# Design review: a minibinder against HpaR

The starting design is a 68-residue minibinder that rests its first and third helices against a helical surface of HpaR, the homoprotocatechuate degradation operon regulator from Pseudomonadota. All structures and binding effects described here are predicted rather than measured.

Target sequence: MKPPDRRPASGTPGGAPSAAPDGHVALRDFSRSLPMLLLRSHQAVMAEFRPILREHGITEQQWRVLRALTTSPALRISRLGALTLISGPSLTRILKTLEERGLVDRHAEPEDQRAARISITAAGRRLIDTVAPFSEARYRSIARRVGERDLARLYRLLETLPEQMRRPRRQGTEES

Starting design: NDEDDEKFMRRLKRLVREYAPGKQFDKLLRELRKMLRETKDPEQREELEFFIEYFEKKKEKYKKEKKQ

Modelled complex:
Amino acid sequence: MKPPDRRPASGTPGGAPSAAPDGHVALRDFSRSLPMLLLRSHQAVMAEFRPILREHGITEQQWRVLRALTTSPALRISRLGALTLISGPSLTRILKTLEERGLVDRHAEPEDQRAARISITAAGRRLIDTVAPFSEARYRSIARRVGERDLARLYRLLETLPEQMRRPRRQGTEES
Amino acid sequence: NDEDDEKFMRRLKRLVREYAPGKQFDKLLRELRKMLRETKDPEQREELEFFIEYFEKKKEKYKKEKKQ
Repeated sequence: MKPPDRRPASGTPGGAPSAAPDGHVALRDFSRSLPMLLLRSHQAVMAEFRPILREHGITEQQWRVLRALTTSPALRISRLGALTLISGPSLTRILKTLEERGLVDRHAEPEDQRAARISITAAGRRLIDTVAPFSEARYRSIARRVGERDLARLYRLLETLPEQMRRPRRQGTEES
Repeated sequence: NDEDDEKFMRRLKRLVREYAPGKQFDKLLRELRKMLRETKDPEQREELEFFIEYFEKKKEKYKKEKKQ
């Protein structure tokens, strides 16, 4: 028996999901799927910040780490990873680089070396103080380009989405 | 023009780098206000006004922290 016959479909219809020509379940438009919309939006926003960060010799991920370290005197590496959404291997490499630049300190726990803690140095805080006003100016520019009302609505929706996805689905126990 | 914008941004970055890390907010604000008086371009004036407001707020926060 031959595998299912896959013919290329001509043109994508404008905006609406449609049934596949061969009867398979329809997929929504790839470029308008929620994951792709979020990814494209993130990239568009980050394009505003990358030049400023580059001029100050730091990457986006390094900036995220430094900013997270301002929220507490010291953070365990695992907590830092959770806050920044940076994988363990990448975070290890980033922390090594920041430490070599004198922007962070590592503090071993004598009784539990897995619980090493990271803190920002005075030099790291000075770098933040230099970059932050330019970063905040980019937020203002974004607000003007998007519009204050629309941006406020977007923030609300984006804050709500992760919370809703974390909630268990309510189950109808009597329906089975 | 692009050259004028580059010169404007270099001066602004130099002032922030020189005074902000040491929390020399009064000196920084004095220099930013001087720069504002010398700046005619409306967009550059708006940028300076944003930075002045930003550092005025930082100064007030710093004063509250020292009072505690």

The interface centers on the target's Pro133 and Phe134. From binder helix 1, Met9, Leu12, Lys13 and Val16 gather around Phe134, while helix 3 lays Phe51, Tyr54 and Phe55 over Pro133. Toward the edges, binder Lys13 forms a salt bridge with target Glu55, and binder Glu46 with target Arg144.

## 1. Phenylalanine 51 to leucine

Changing binder phenylalanine 51 to leucine leaves predicted binding about the same. The original ring reaches from helix 3 to the target's Pro133, Phe134 and Ala137, whereas leucine meets only Pro133. A smaller hydrophobic side chain appears adequate but offers no gain, so the starting design remains the current lead.

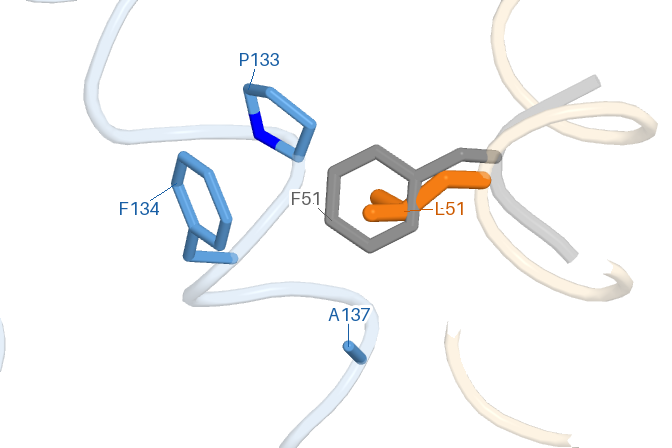
Binder phenylalanine 51 (gray) to leucine (orange), with target Pro133, Phe134 and Ala137 in blue. In every panel, a dashed line is a polar contact in that particular model; the text goes by what most predictions agree on, which may be fewer bonds.

## 2. Phenylalanine 55 to leucine

The mutation of phenylalanine 55 to leucine is predicted to weaken binding. This helix 3 ring lies against target Pro133, and the leucine candidate cannot be placed reliably on the target. Aromatic faces stack well on proline, which may be what leucine fails to supply.

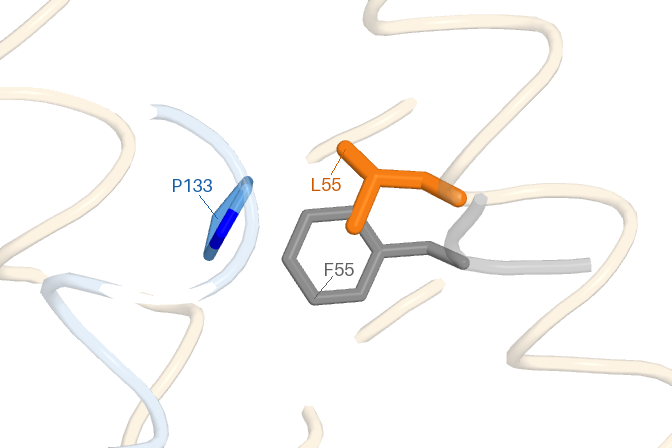
Phenylalanine 55 to leucine, beside target Pro133.

## 3. Phenylalanine 51 to methionine

With phenylalanine 51 mutated to methionine, the candidate roughly ties the current lead in silico. The flexible, nonpolar chain keeps target Pro133 and Phe134 but gives up Ala137, suggesting that this last contact is dispensable. Phe51 stays.

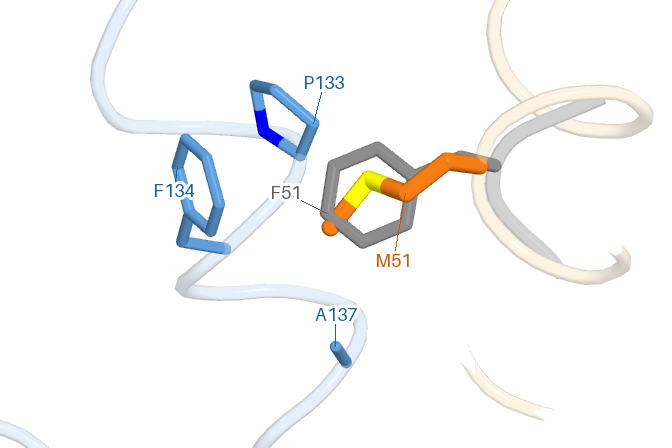
Phenylalanine 51 to methionine, with target Pro133, Phe134 and Ala137.

## 4. Lysine 13 to arginine

Mutating lysine 13 to arginine makes predicted binding stronger, and this candidate becomes the current lead. Both side chains extend from helix 1 to target Glu55 and Phe134, although arginine lacks lysine's salt bridge to Glu55 in this model. Its broad, flat guanidinium group may fit the surface better, but the contacts alone do not explain the gain.

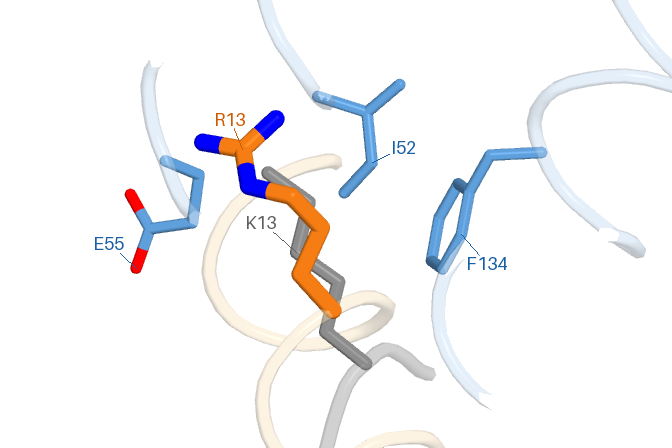
Lysine 13 to arginine, near target Ile52, Glu55 and Phe134.

## 5. Phenylalanine 50 to threonine

A candidate carrying phenylalanine 50 to threonine underperforms in silico. In the current lead, this helix 3 ring spans target Glu136, Ala137 and Arg140; with threonine, no dependable binding arrangement emerges. The short, polar side chain probably cannot cover the same surface, and its branching is less suited to a helix.

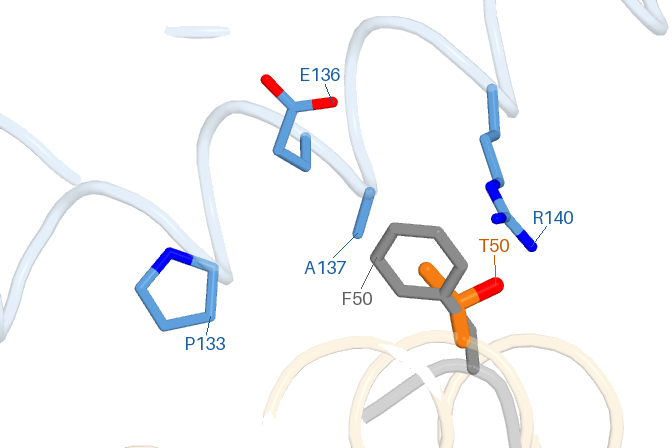
Phenylalanine 50 to threonine, with target Pro133, Glu136, Ala137 and Arg140.

## 6. Arginine 17 to lysine

Changing arginine 17 to lysine has little effect on predicted binding and is not carried forward. Arginine, on helix 1, only grazes target Glu55, His56 and Thr130, while lysine settles against Thr130. Either long, positive side chain seems acceptable at this peripheral position.

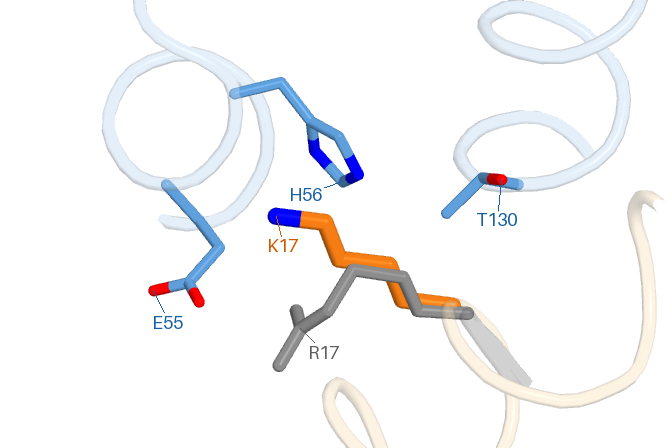
Arginine 17 to lysine, near target Glu55, His56 and Thr130.

## 7. Glutamate 47 to aspartate

When glutamate 47 is mutated to aspartate, predicted binding is far weaker. Glutamate on helix 3 forms a salt bridge with target Arg138, and the aspartate candidate has no trustworthy modelled position. Since the charge is unchanged, the cost may come from holding it closer to the backbone, or from aspartate's lower helix propensity.

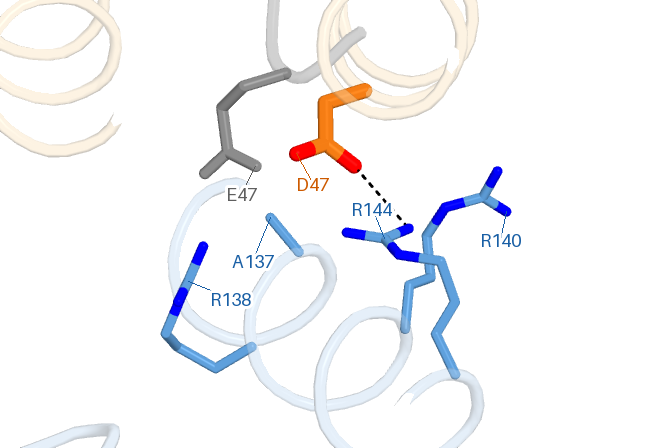
Glutamate 47 to aspartate, with target Ala137, Arg138, Arg140 and Arg144.

## 8. Leucine 12 to valine

Leucine 12 to valine yields a candidate that is inferior by the score. Leucine belongs to the helix 1 cluster around target Phe134, and with valine the placement of the binder becomes uncertain. Shorter reach and branching next to the backbone could both loosen that cluster.

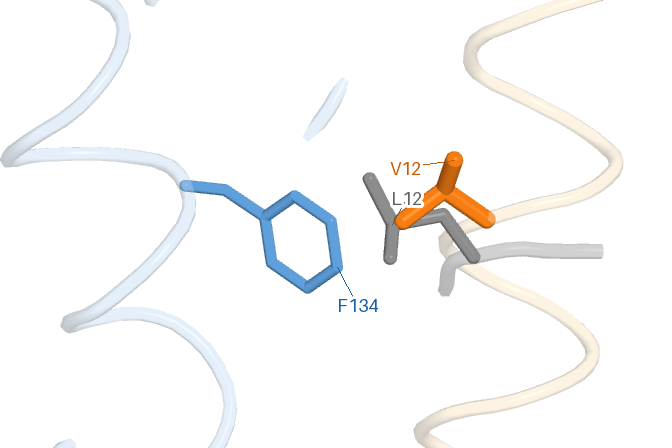
Leucine 12 to valine, beside target Phe134.

## 9. Phenylalanine 55 to leucine, with Arg13 present

Phenylalanine 55 to leucine, now made in the lead containing Arg13, is again predicted to weaken binding. The ring rests on target Pro133 beforehand, and the candidate gives no convincing complex. Seeing this in both backgrounds supports a preference for the aromatic ring.

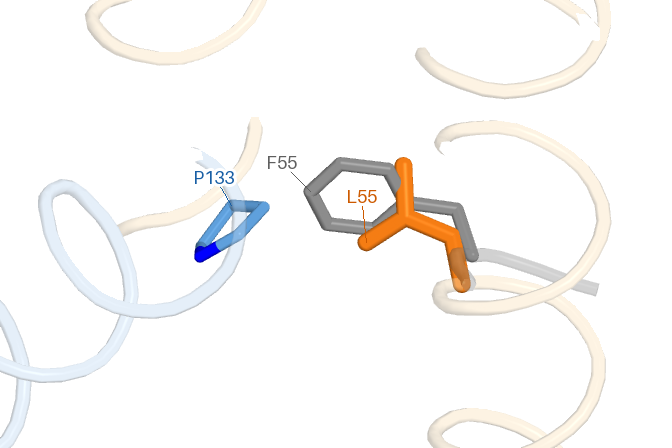
Phenylalanine 55 to leucine, next to target Pro133.

## 10. Lysine 23 to asparagine

Mutating lysine 23 to asparagine leaves the computed outcome essentially unchanged. This loop lysine pairs with the negative charge of target Asp129, whereas asparagine makes no persistent contact. The salt bridge apparently contributes little, as is common where water competes for the charges. The current lead keeps Lys23.

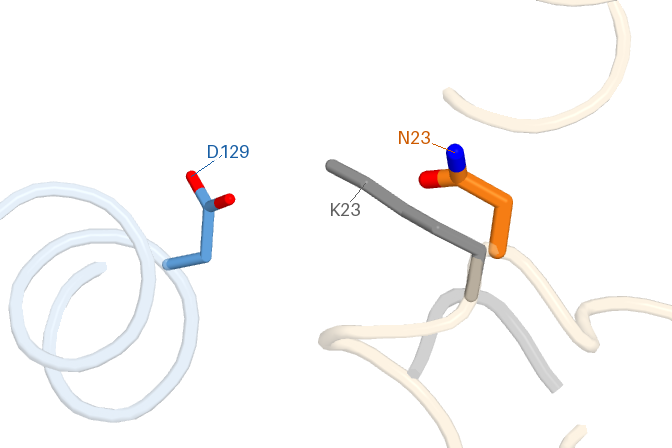
Lysine 23 to asparagine, near target Asp129.

## 11. Glutamate 47 to leucine

The candidate with glutamate 47 to leucine outperforms the current lead in silico and replaces it. The salt bridge to target Arg138 disappears, leucine only brushes target Ala137 and Arg140, and binder Phe51 loses its contact with Ala137. These contacts do not account for the improvement. Leucine favors helices and aspartate does not, so a steadier helix 3 would fit both results at this position.

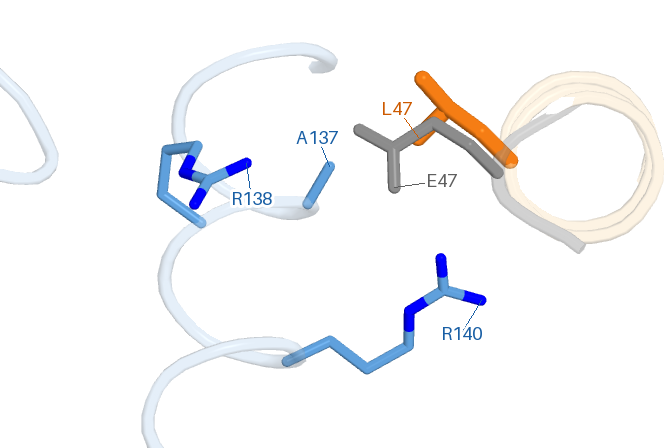
Glutamate 47 to leucine, with target Ala137, Arg138 and Arg140.

## 12. Phenylalanine 51 to tyrosine

Phenylalanine 51 to tyrosine is predicted to weaken binding greatly. Phenylalanine sits against target Pro133 and Phe134, while the tyrosine candidate finds no reliable seat. Given that leucine and methionine are tolerated, the added hydroxyl may lack either room or a hydrogen-bond partner in this nonpolar spot.

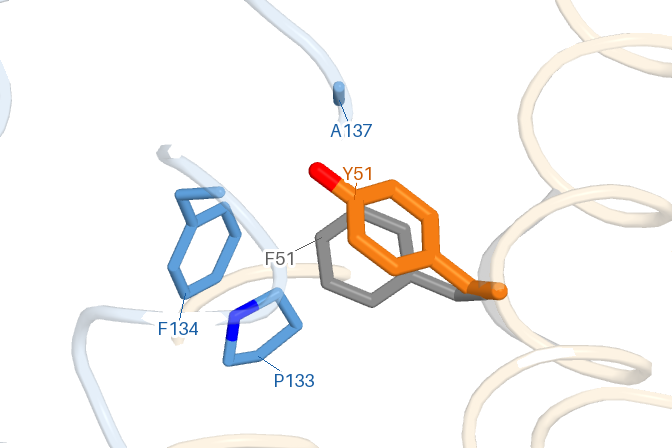
Phenylalanine 51 to tyrosine, with target Pro133, Phe134 and Ala137.

## 13. Arginine 17 to threonine and phenylalanine 55 to methionine

Together, arginine 17 to threonine and phenylalanine 55 to methionine make predicted binding weaker. Binder position 17 still skims target Thr130 and position 55 still meets target Pro133, so the contacts offer no clear cause. A cost for losing the ring would agree with the leucine results at 55, but neither mutation is tested alone.

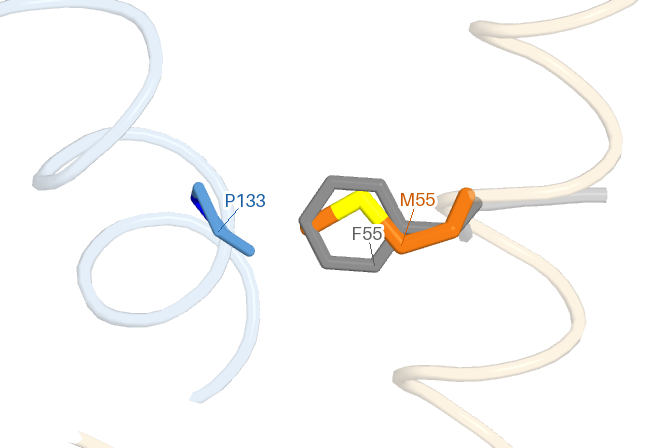
Phenylalanine 55 to methionine, beside target Pro133.

## 14. Phenylalanine 51 to proline

With phenylalanine 51 mutated to proline, the candidate is far inferior by the score. The ring that contacts target Pro133 and Phe134 is removed, and the bound arrangement becomes uncertain. Proline lacks the backbone hydrogen-bond donor a helix needs, so it probably distorts helix 3 as well.

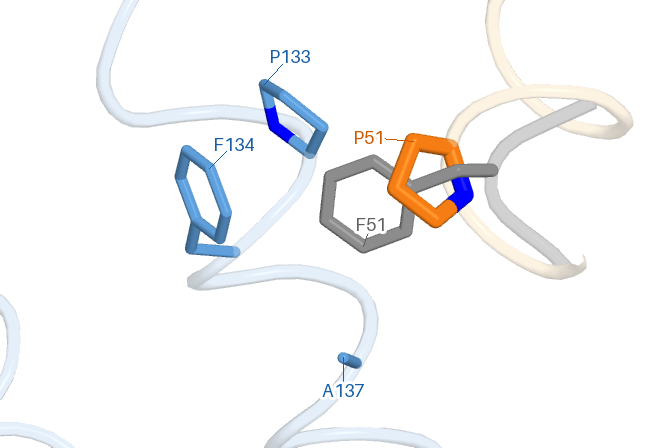
Phenylalanine 51 to proline, with target Pro133, Phe134 and Ala137.

## 15. Glutamate 46 to tryptophan and phenylalanine 51 to tyrosine

Combining glutamate 46 to tryptophan with phenylalanine 51 to tyrosine gives a candidate that underperforms severely in silico. It removes the charge paired with target Arg144 and adds a hydroxyl to the ring facing target Pro133 and Phe134, and no credible complex results. Tyrosine alone already causes a large predicted loss, so tryptophan's own effect is unknown.

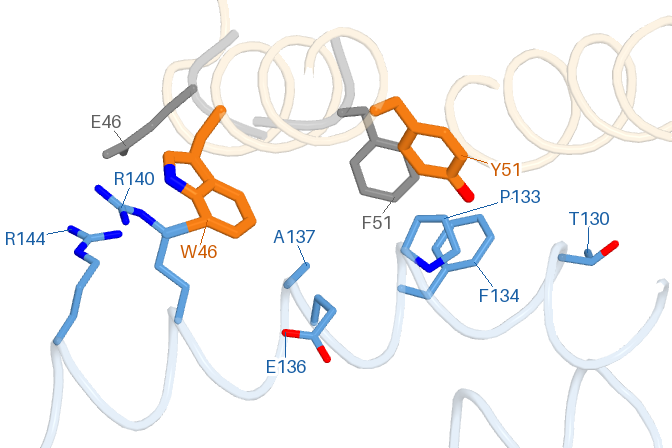
Phenylalanine 51 to tyrosine and glutamate 46 to tryptophan, with target residues including Pro133, Phe134, Arg140 and Arg144.

## 16. Arginine 13 to methionine and leucine 47 to glutamine

The pairing of arginine 13 to methionine and leucine 47 to glutamine is predicted to weaken binding. In the current lead's model, Arg13 does form a salt bridge with target Glu55. Methionine touches target Glu55, His56 and Phe134 but has no charge to offer, and glutamine loses leucine's light contact with target Ala137 and Arg140. Either mutation, or both, could be responsible.

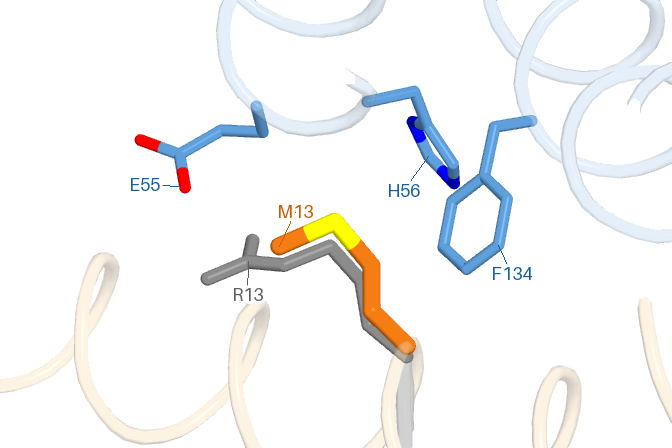
Arginine 13 to methionine, near target Glu55, His56 and Phe134.

## 17. Proline 21 to glycine and glutamate 46 to aspartate

With proline 21 to glycine and glutamate 46 to aspartate, predicted binding is stronger, and both mutations enter the current lead. Glycine, at the end of helix 1, retains only a trace of proline's contact with target Arg126. On helix 3, aspartate keeps the salt bridge to target Arg144 and also engages Arg140. That charge pairing is a plausible source of the gain, though its effect cannot be separated from glycine's added flexibility.

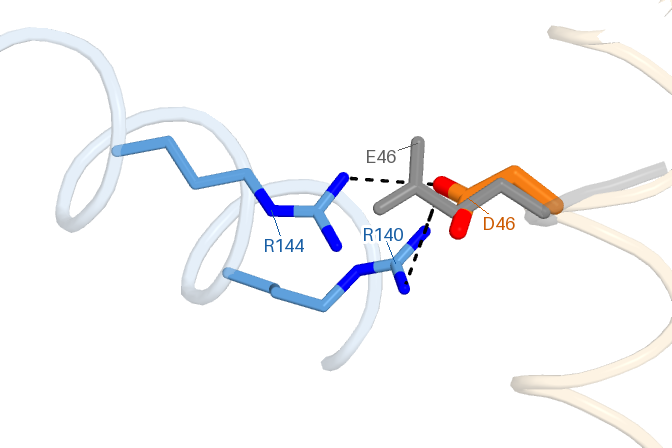
Glutamate 46 to aspartate, with target Arg140 and Arg144.

## 18. Phenylalanine 51 to tryptophan

Changing phenylalanine 51 to tryptophan makes predicted binding much weaker, so the current lead stands. Phenylalanine fits against target Pro133 and Phe134, but the tryptophan candidate cannot be positioned with any assurance. As with tyrosine, a larger ring bearing a polar group seems more than this site accommodates.

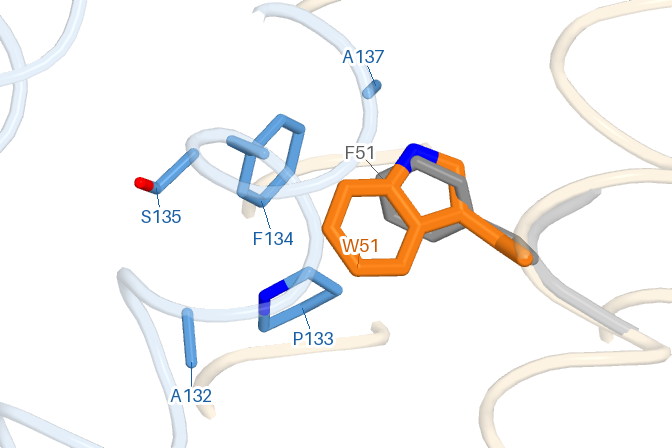
Phenylalanine 51 to tryptophan, laid onto the earlier design's pose, with target Ala132, Pro133, Phe134, Ser135 and Ala137.

## The resulting design

Candidate 17 is the best overall. It carries lysine 13 to arginine, proline 21 to glycine, glutamate 46 to aspartate and glutamate 47 to leucine. Its predicted binding is far stronger than the starting design's, and its interface is modelled with confidence.

Final design: NDEDDEKFMRRLRRLVREYAGGKQFDKLLRELRKMLRETKDPEQRDLLEFFIEYFEKKKEKYKKEKKQ

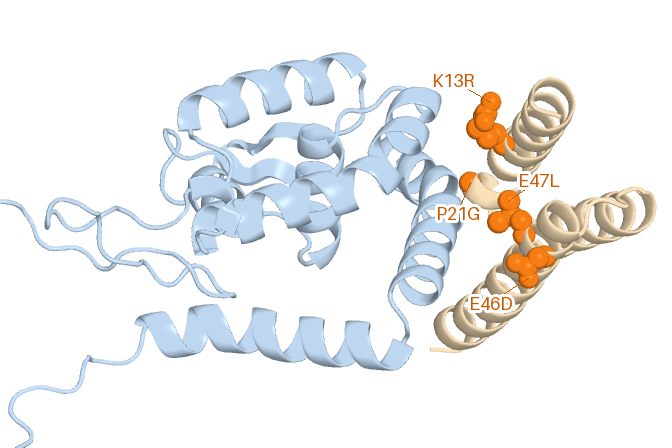
The whole final complex, with the target pale blue, the binder pale orange and side chains that differ from the start as orange spheres.

## What HpaR wants from a binder

The predictions favor a hydrophobic cover over target Pro133 and Phe134. Binder Met9, Leu12 and Val16 surround Phe134, with leucine preferred to valine at 12. Binder Tyr54 and Phe55 lie on Pro133, and Phe50 covers target Glu136, Ala137 and Arg140; the results support keeping the rings at 50 and 55. Position 51 suits a nonpolar side chain no larger than phenylalanine, with leucine and methionine about equivalent.

Around this center, the models favor arginine at binder position 13, beside target Glu55, and leucine at 47. Aspartate at 46, facing target Arg140 and Arg144, is favored in combination with binder Gly21. Binder Lys23 and Lys58 pair with target Asp129, although Lys23 appears replaceable, so a salt bridge alone is a poor guide to a residue's value.

The predictions argue most strongly against tyrosine, tryptophan or proline at binder position 51 and aspartate at 47. They also disfavor the smaller side chains tried at 12, 50 and 55.